The starting design is a 74-residue minibinder that sets three helices against an ArsR/SmtB family transcription factor from Solirubrobacterales.

Target: MDEHGELLHIDQPAATRIRQAGLATADAERVAGVLKGLADPTRLNLALALRDGQELCVCDLSWIARRSQNLVSHHMKVLRTEGLVTARKDGKMTMFKLTPTGHALVTIAGHLADRSHS

Starting design: NEDDDPNSPRARYERRRRRRRGGDGRREYIRDLREIRAELRRARDRARRSGASPFDVALLSFLRDVMAAMLAAA

In silico complex, binder last:
């Protein structure tokens, strides 16, 4: 309603203000990066495995996803850079876990993918 | 050895995967949403205390509200 039927009480400068407020913001780049972190089928499946397993190493993820450890490590670095996973050392292994942001986004994505359960 | 530990991440993953295939996925889904919502609330509160940007706090708040909406719809 408001975006369709309510006037802002400002005249023709509204388009200039919208252009200035919406362009080149670091916030837009940050949000896009977070969303791009899951915009890859292999990376999404790895993130879903982390939701199910809670905390997994590269070797676990490699076995689950049937991908090389080098590729999995690359994808984990992307997810970590975007704030969707964290890493911790557990002995000689690095363990990965979803952040709260990552957990929420992965759950939304999984729900969309699993429409047969609704 | 961690691989033989029944509470290792791999062992927990295998048990959770089996439960999803043979158990009540709806109850597990609702439980997951509740847990995620609680984690997001705690993360937002930590972000506020540590002086994180208003954007980061707002994102965590928004995601928490999405979880609440998904719970209400479930």
């Amino acid at each position: 309603m408001d975006e369709h039927g309510e006037l802002l009480h400002i005249d023709q400068p509204a388009a200039t203000r919208i252009r200035q407020a919406g362009l080149a913001t670091a916030d837009a780049e940050r949000v896009a990066g977070v969303l791009k972190g899951l915009a890859d089928p292999t990376r999404l499946n790895l993130a879903l495995a982390l939701r199910d397993g809670q905390e997994l190493c590269v070797c676990d993820l490699s076995w689950i996803a049937r991908r090389s450890q080098n590729l999995v490590s690359h994808h984990m670095k992307v997810l970590r850079t975007e704030g969707l996973v964290t890493a911790r050392k557990d002995g000689k292994m690095t363990m990965f876990k979803l952040t709260p942001t990552g957990h929420a986004l992965v759950t939304i994505a999984g729900h969309l993918a699993d429409r047969s359960h609704s | 050895n961690e691989d033989d530990d029944p509470n290792s991440p791999r062992a927990r993953y295998e048990r959770r995967r089996r439960r999803r295939r043979g158990g009540d996925g709806r109850r597990e889904y609702i439980r997951d949403l509740r847990e995620i919502r609680a984690e997001l609330r705690r993360a937002r509160d930590r972000a506020r205390r540590s002086g994180a940007s208003p954007f980061d706090v707002a994102l965590l708040s928004f995601l928490r509200d999405v979880m609440a909406a998904m719970l209400a719809a479930a």

The binder's first helix meets the target from Ala49 to Ile64, with salt bridges to Asp52 and Asp60. Its second and third helices lie along the target's Pro100 to His111, and the third also reaches Arg30 and Val31. All structures and binding outcomes here are computed predictions, not measurements, and would need experimental testing.

Each mutant is compared with the template, the best design so far. Replacements are always in the binder.

## Positions 2 and 40

What comes of arginine in place of Glu2 and tyrosine in place of Leu40? Glu2, in a loop, has no lasting target contact; Leu40, in helix 2, rests on the target's Pro100.

Result: The mutant ranks worse and cannot be placed reliably. Tyrosine may be too bulky here, but the two effects cannot be separated.

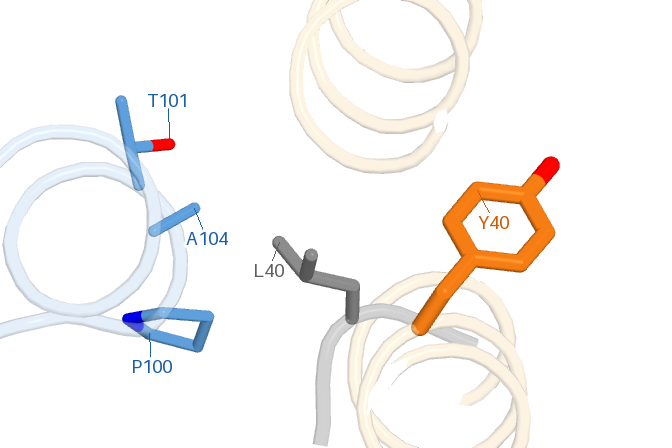
Tyrosine (orange) in place of Leu40 (gray), overlaid on the earlier pose, near the target's Pro100, Thr101 and Ala104 (blue). In every panel, a dashed line is a polar contact in that particular model; a bond that most other predictions lack is treated as absent in the text.

## Position 46

What does glutamate in place of Arg46 do? This helix 2 arginine has no regular partner on the target.

Result: The mutant outperforms the template in silico and succeeds it. Glu46 also stays clear of the target, while the binder's Arg20 gains contact with target Arg51. The contacts offer no clear explanation.

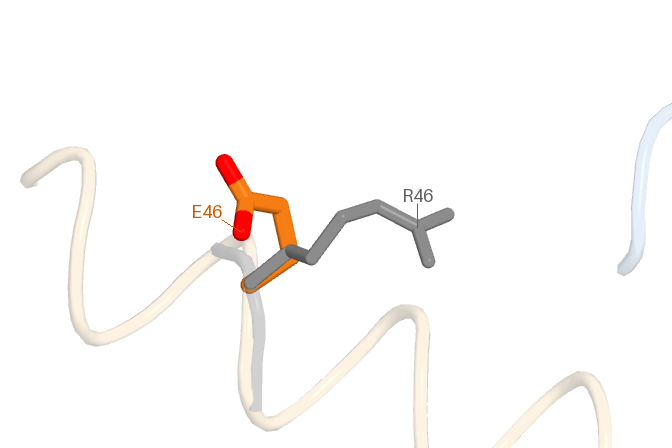
Glutamate in place of Arg46, with no target residue nearby.

## Position 39

How does valine in place of Glu39 fare? In the template, this helix 2 glutamate lies against the target's Pro100 and hydrogen-bonds to His103.

Result: It ranks far worse, with no dependable binding mode. Valine's shorter reach and inability to form that hydrogen bond may be responsible.

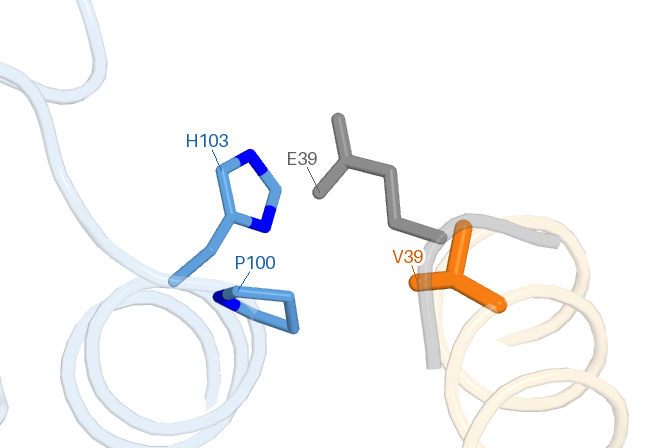
Valine in place of Glu39, beside target Pro100 and His103.

## Position 16

What follows from serine in place of Arg16? From helix 1, the arginine leans on the target's Asp52 and hydrogen-bonds to its backbone.

Result: The replacement is predicted to be very harmful, and the docking becomes uncertain. Serine is probably too short to reach that backbone.

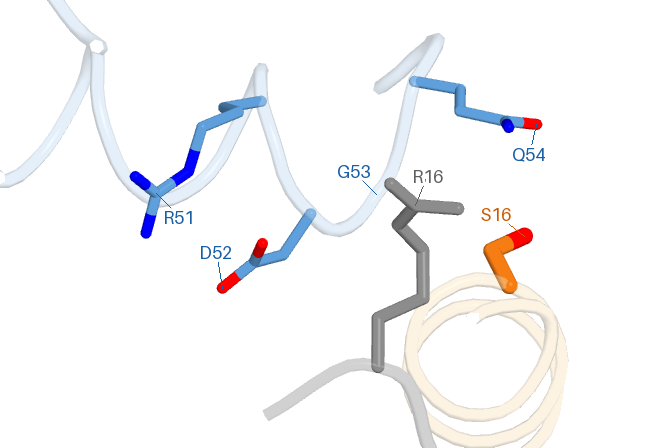
Serine in place of Arg16, overlaid on the earlier pose, near target Asp52 and Gln54.

## Position 55

How does arginine in place of Phe55 compare? The helix 3 ring sits against the target's Arg30 and Val31.

Result: The mutant underperforms badly in silico and finds no convincing placement. A positive charge likely suits neither the nonpolar valine nor the like-charged arginine.

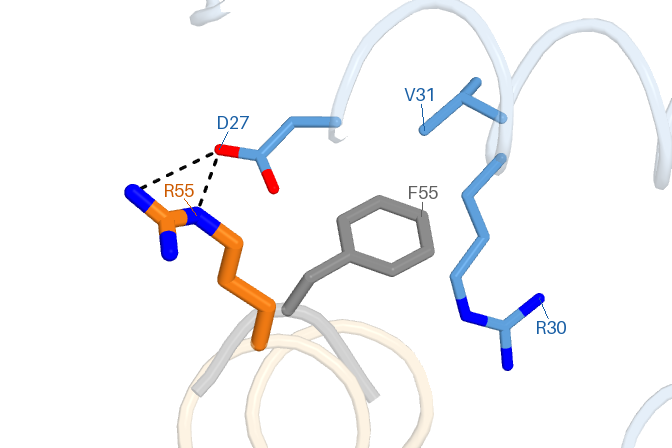
Arginine in place of Phe55, near target Asp27, Arg30 and Val31.

## Position 59

What about glutamine in place of Leu59, a helix 3 residue touching the target's Val34?

Result: This mutant ranks far worse, its position on the target unresolved. A polar amide is probably a poor partner for valine.

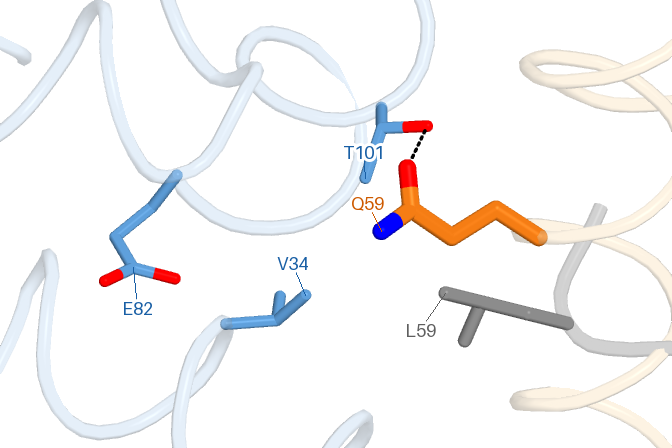
Glutamine in place of Leu59, near target Val34, Glu82 and Thr101.

## Position 67

What happens with phenylalanine in place of Met67? The methionine extends from helix 3 to the target's Ala104 and Ile108.

Result: The predicted harm is large, and no trustworthy complex emerges. Both side chains are hydrophobic, so a rigid ring may not fit where a flexible chain does.

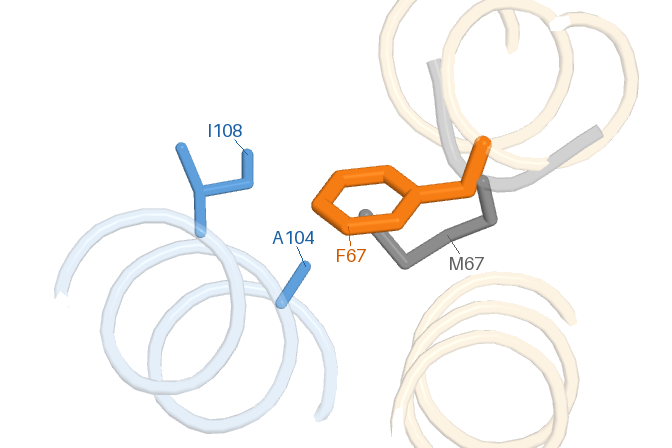
Phenylalanine in place of Met67, overlaid on the earlier pose, by target Ala104 and Ile108.

## Position 29

What is the effect of threonine in place of Tyr29? This helix 2 tyrosine both rests on and hydrogen-bonds to the target's His111.

Result: The mutant underperforms in silico. Thr29 only grazes His111, suggesting that a small side chain leaves the histidine poorly covered.

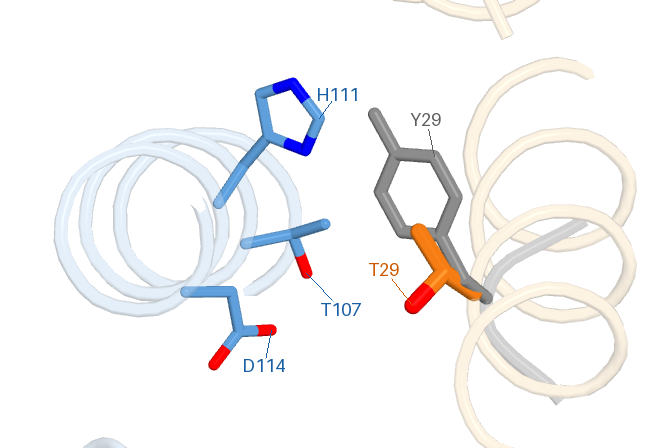
Threonine in place of Tyr29, near target Thr107, His111 and Asp114.

## Positions 9 and 59

How do arginine in place of Pro9 and isoleucine in place of Leu59 fare together? In the template, Pro9 in helix 1 touches the target's Asp60, and Leu59 touches its Val34.

Result: The pair ranks worse. Arg9 forms a salt bridge with Asp60 and meets target Met95, but Ile59 loses Val34. That loss may outweigh the gain, though neither replacement is tested alone.

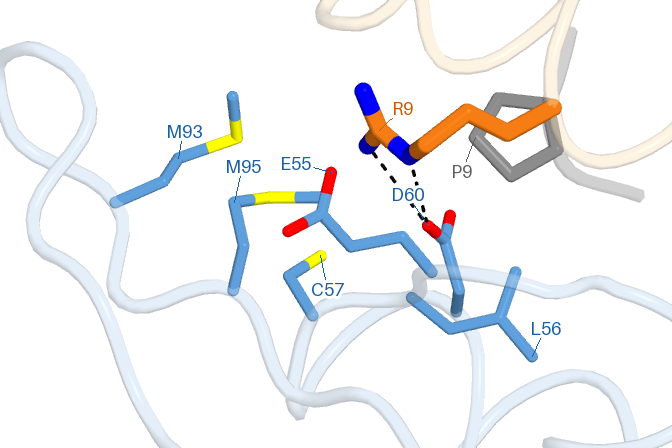
Arginine in place of Pro9, near target Glu55, Asp60 and Met95.

## Position 40

What does methionine in place of Leu40 do to the contact with the target's Pro100?

Result: The mutant ranks far worse and has no well-defined pose. Methionine is also nonpolar, so leucine's branched shape may be what matters.

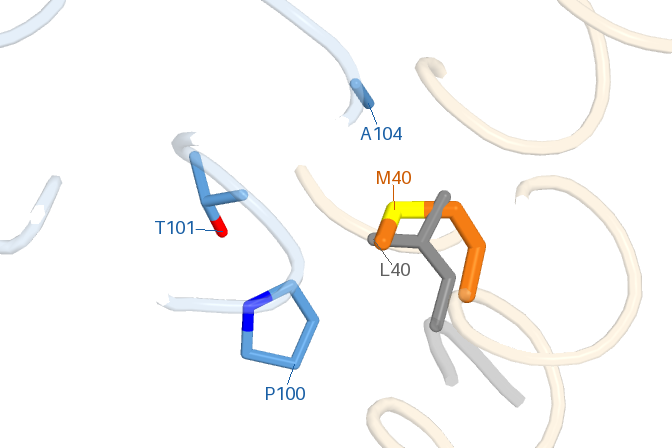
Methionine in place of Leu40, by target Pro100, Thr101 and Ala104.

## Position 66

How does isoleucine in place of Val66 compare? The valine, in helix 3, nestles against the target's Ile108.

Result: It is predicted to be harmful. Ile66 still meets Ile108, so the contacts leave this unexplained; the extra carbon may crowd the site.

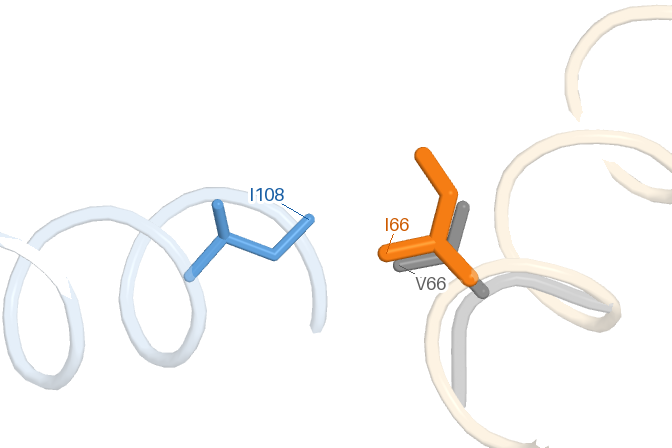
Isoleucine in place of Val66, next to target Ile108.

## Positions 29 and 32

What comes of phenylalanine in place of Tyr29 and glutamate in place of Asp32? Tyr29 contacts and hydrogen-bonds to the target's His111; Asp32, also in helix 2, has no consistent partner.

Result: The mutant ranks better and becomes the template. Phe29 stays on His111 without the hydrogen bond, while Glu32 reaches target Arg51 and hydrogen-bonds to His103. Glutamate's extra length plausibly helps, but neither replacement can be credited alone.

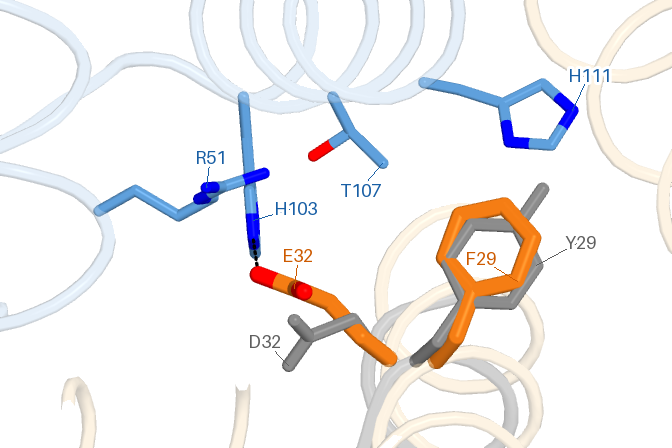
Phenylalanine in place of Tyr29 and glutamate in place of Asp32, with target Arg51, His103 and His111.

## Position 40 again

What about isoleucine in place of Leu40, the residue resting on the target's Pro100?

Result: The mutant underperforms in silico. Ile40 merely brushes target Pro100 and Ala104, although the binder's Arg20 settles against target Asp52. As with methionine, the result points to shape over hydrophobicity alone.

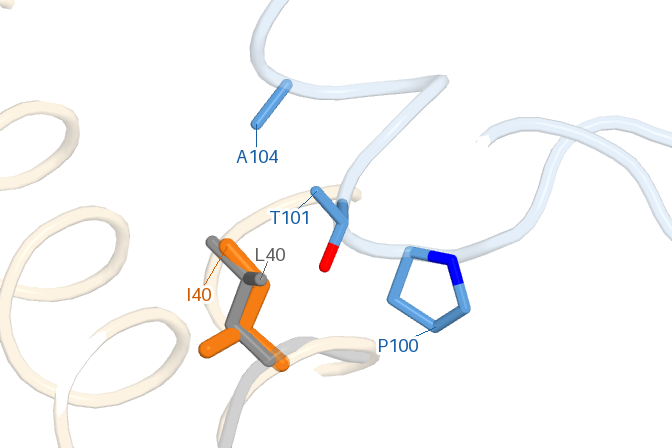
Isoleucine in place of Leu40, near target Pro100, Thr101 and Ala104.

## Position 60

What follows from histidine in place of Leu60, which skims the target's Thr101 from helix 3?

Result: The replacement is predicted to be helpful and joins the template. His60 touches Thr101 just as lightly, so contacts do not account for the gain. A more polar residue may suit this edge of the interface.

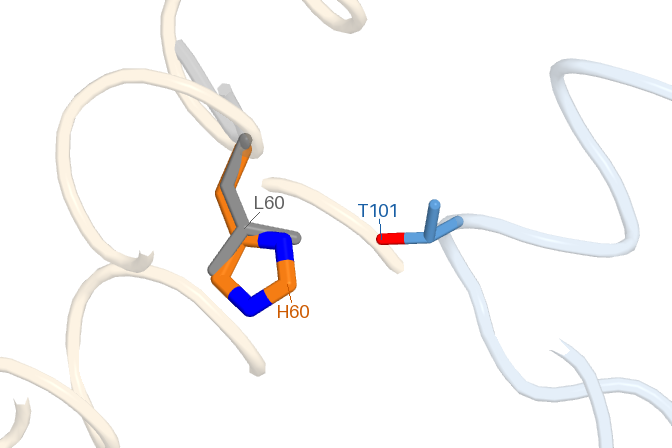
Histidine in place of Leu60, near target Thr101.

## Position 36

How does alanine in place of Ile36 fare? The helix 2 isoleucine spans the target's His103, Ala104 and Thr107.

Result: It ranks far worse. Ala36 keeps only His103. The binder's Phe29 and Leu33 pick up Thr107, Glu32 trades its His103 hydrogen bond for a salt bridge with target Arg51, and Val66 leaves target Ile108. The interface apparently rearranges around a gap without making up for it.

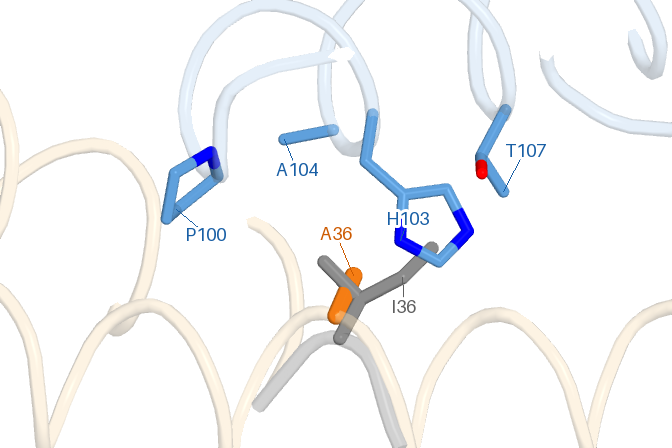
Alanine in place of Ile36, facing target His103, Ala104 and Thr107.

## Positions 39 and 55

What happens with threonine in place of Glu39 and leucine in place of Phe55? Glu39 engages the target's Pro100 and His103; Phe55 now covers its Arg30, Val31 and Val34.

Result: Together they underperform in silico. Thr39 keeps Pro100 but lacks the His103 hydrogen bond. Leu55 exchanges Val34 for target Asp27, and the binder's Asp56 gains a salt bridge with Arg30. Either lost contact could contribute.

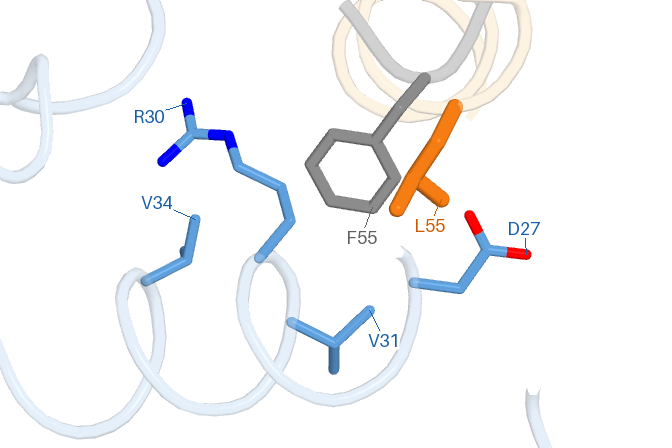
Leucine in place of Phe55, with target Asp27, Arg30, Val31 and Val34.

## Position 19

What does alanine in place of Arg19 do? This helix 1 arginine makes no sustained target contact.

Result: The replacement is predicted to be harmless, ranking about level, and the template is kept. The binder's Arg20 gains packing against target Asp52, but Ala19 has no partner either, which probably explains the tolerance.

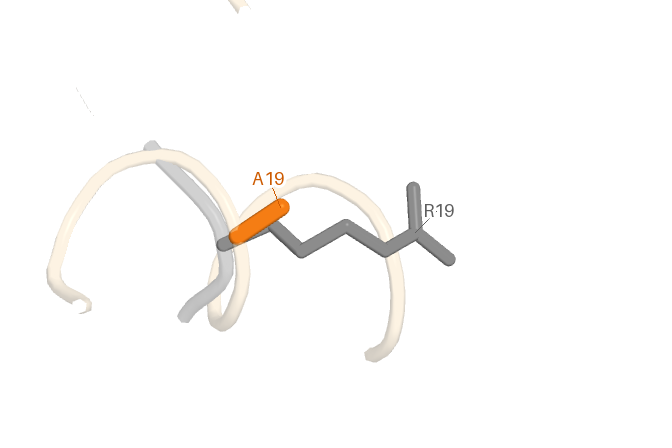
Alanine in place of Arg19, with no target residue nearby.

## Position 28

How does phenylalanine in place of Glu28 compare? The helix 2 glutamate has no stable contact with the target.

Result: The mutant outperforms the template in silico and is carried forward. Phe28 does not engage the target either, but the binder's Arg12 now lies against target Gln54 and hydrogen-bonds to the Glu55 backbone. Any benefit appears indirect.

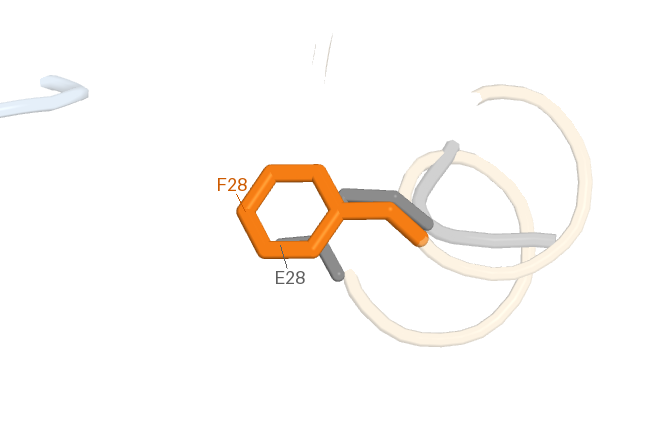
Phenylalanine in place of Glu28, with no target residue nearby.

## Position 29 again

What is the effect of threonine in place of Phe29, whose ring lies on the target's His111?

Result: The mutant ranks far worse, with no reliable docking. Threonine has now underperformed both tyrosine and phenylalanine in silico, suggesting that the ring matters more than a hydroxyl.

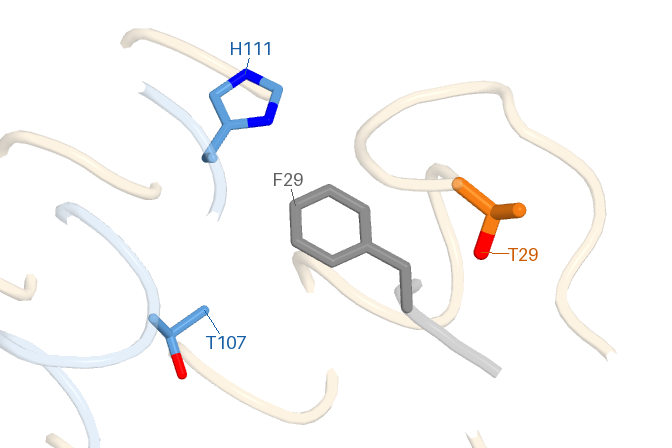
Threonine in place of Phe29, overlaid on the earlier pose, near target Thr107 and His111.

## What this target wants

The best design carries Phe28, Phe29, Glu32, Glu46 and His60. It ranks far better than the start, and its interface is predicted with confidence.

Final design: NEDDDPNSPRARYERRRRRRRGGDGRRFFIRELREIRAELRRARDEARRSGASPFDVALHSFLRDVMAAMLAAA

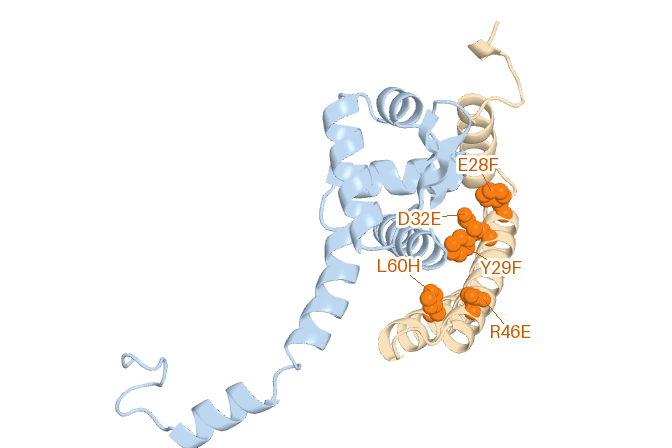
The final complex, with the target pale blue, the binder pale orange and the changed side chains as orange spheres.

The predictions favor closely fitted nonpolar side chains along the target helix from Pro100 to His111: binder Leu40 on Pro100, Ile36 across His103, Ala104 and Thr107, Val66 and Met67 on Ile108, and an aromatic residue at 29 on His111. They also favor keeping binder Phe55 and Leu59 facing the target's Val31 and Val34 patch.

Long polar side chains suit the surroundings. In the final model, binder Glu32 and Glu39 hydrogen-bond to target His103, Arg12 and Arg16 reach the target backbone from Asp52 to Glu55, and Arg10 and Arg20 pair with target Asp60 and Asp52.

The predictions argue against shrinking binder positions 16, 29, 36 or 39, putting arginine at 55 or glutamine at 59, and assuming that hydrophobic residues are interchangeable at 40, 66 or 67. Positions with little or no target contact, such as 28, 46 and 60, are worth varying, though their computed gains are harder to explain.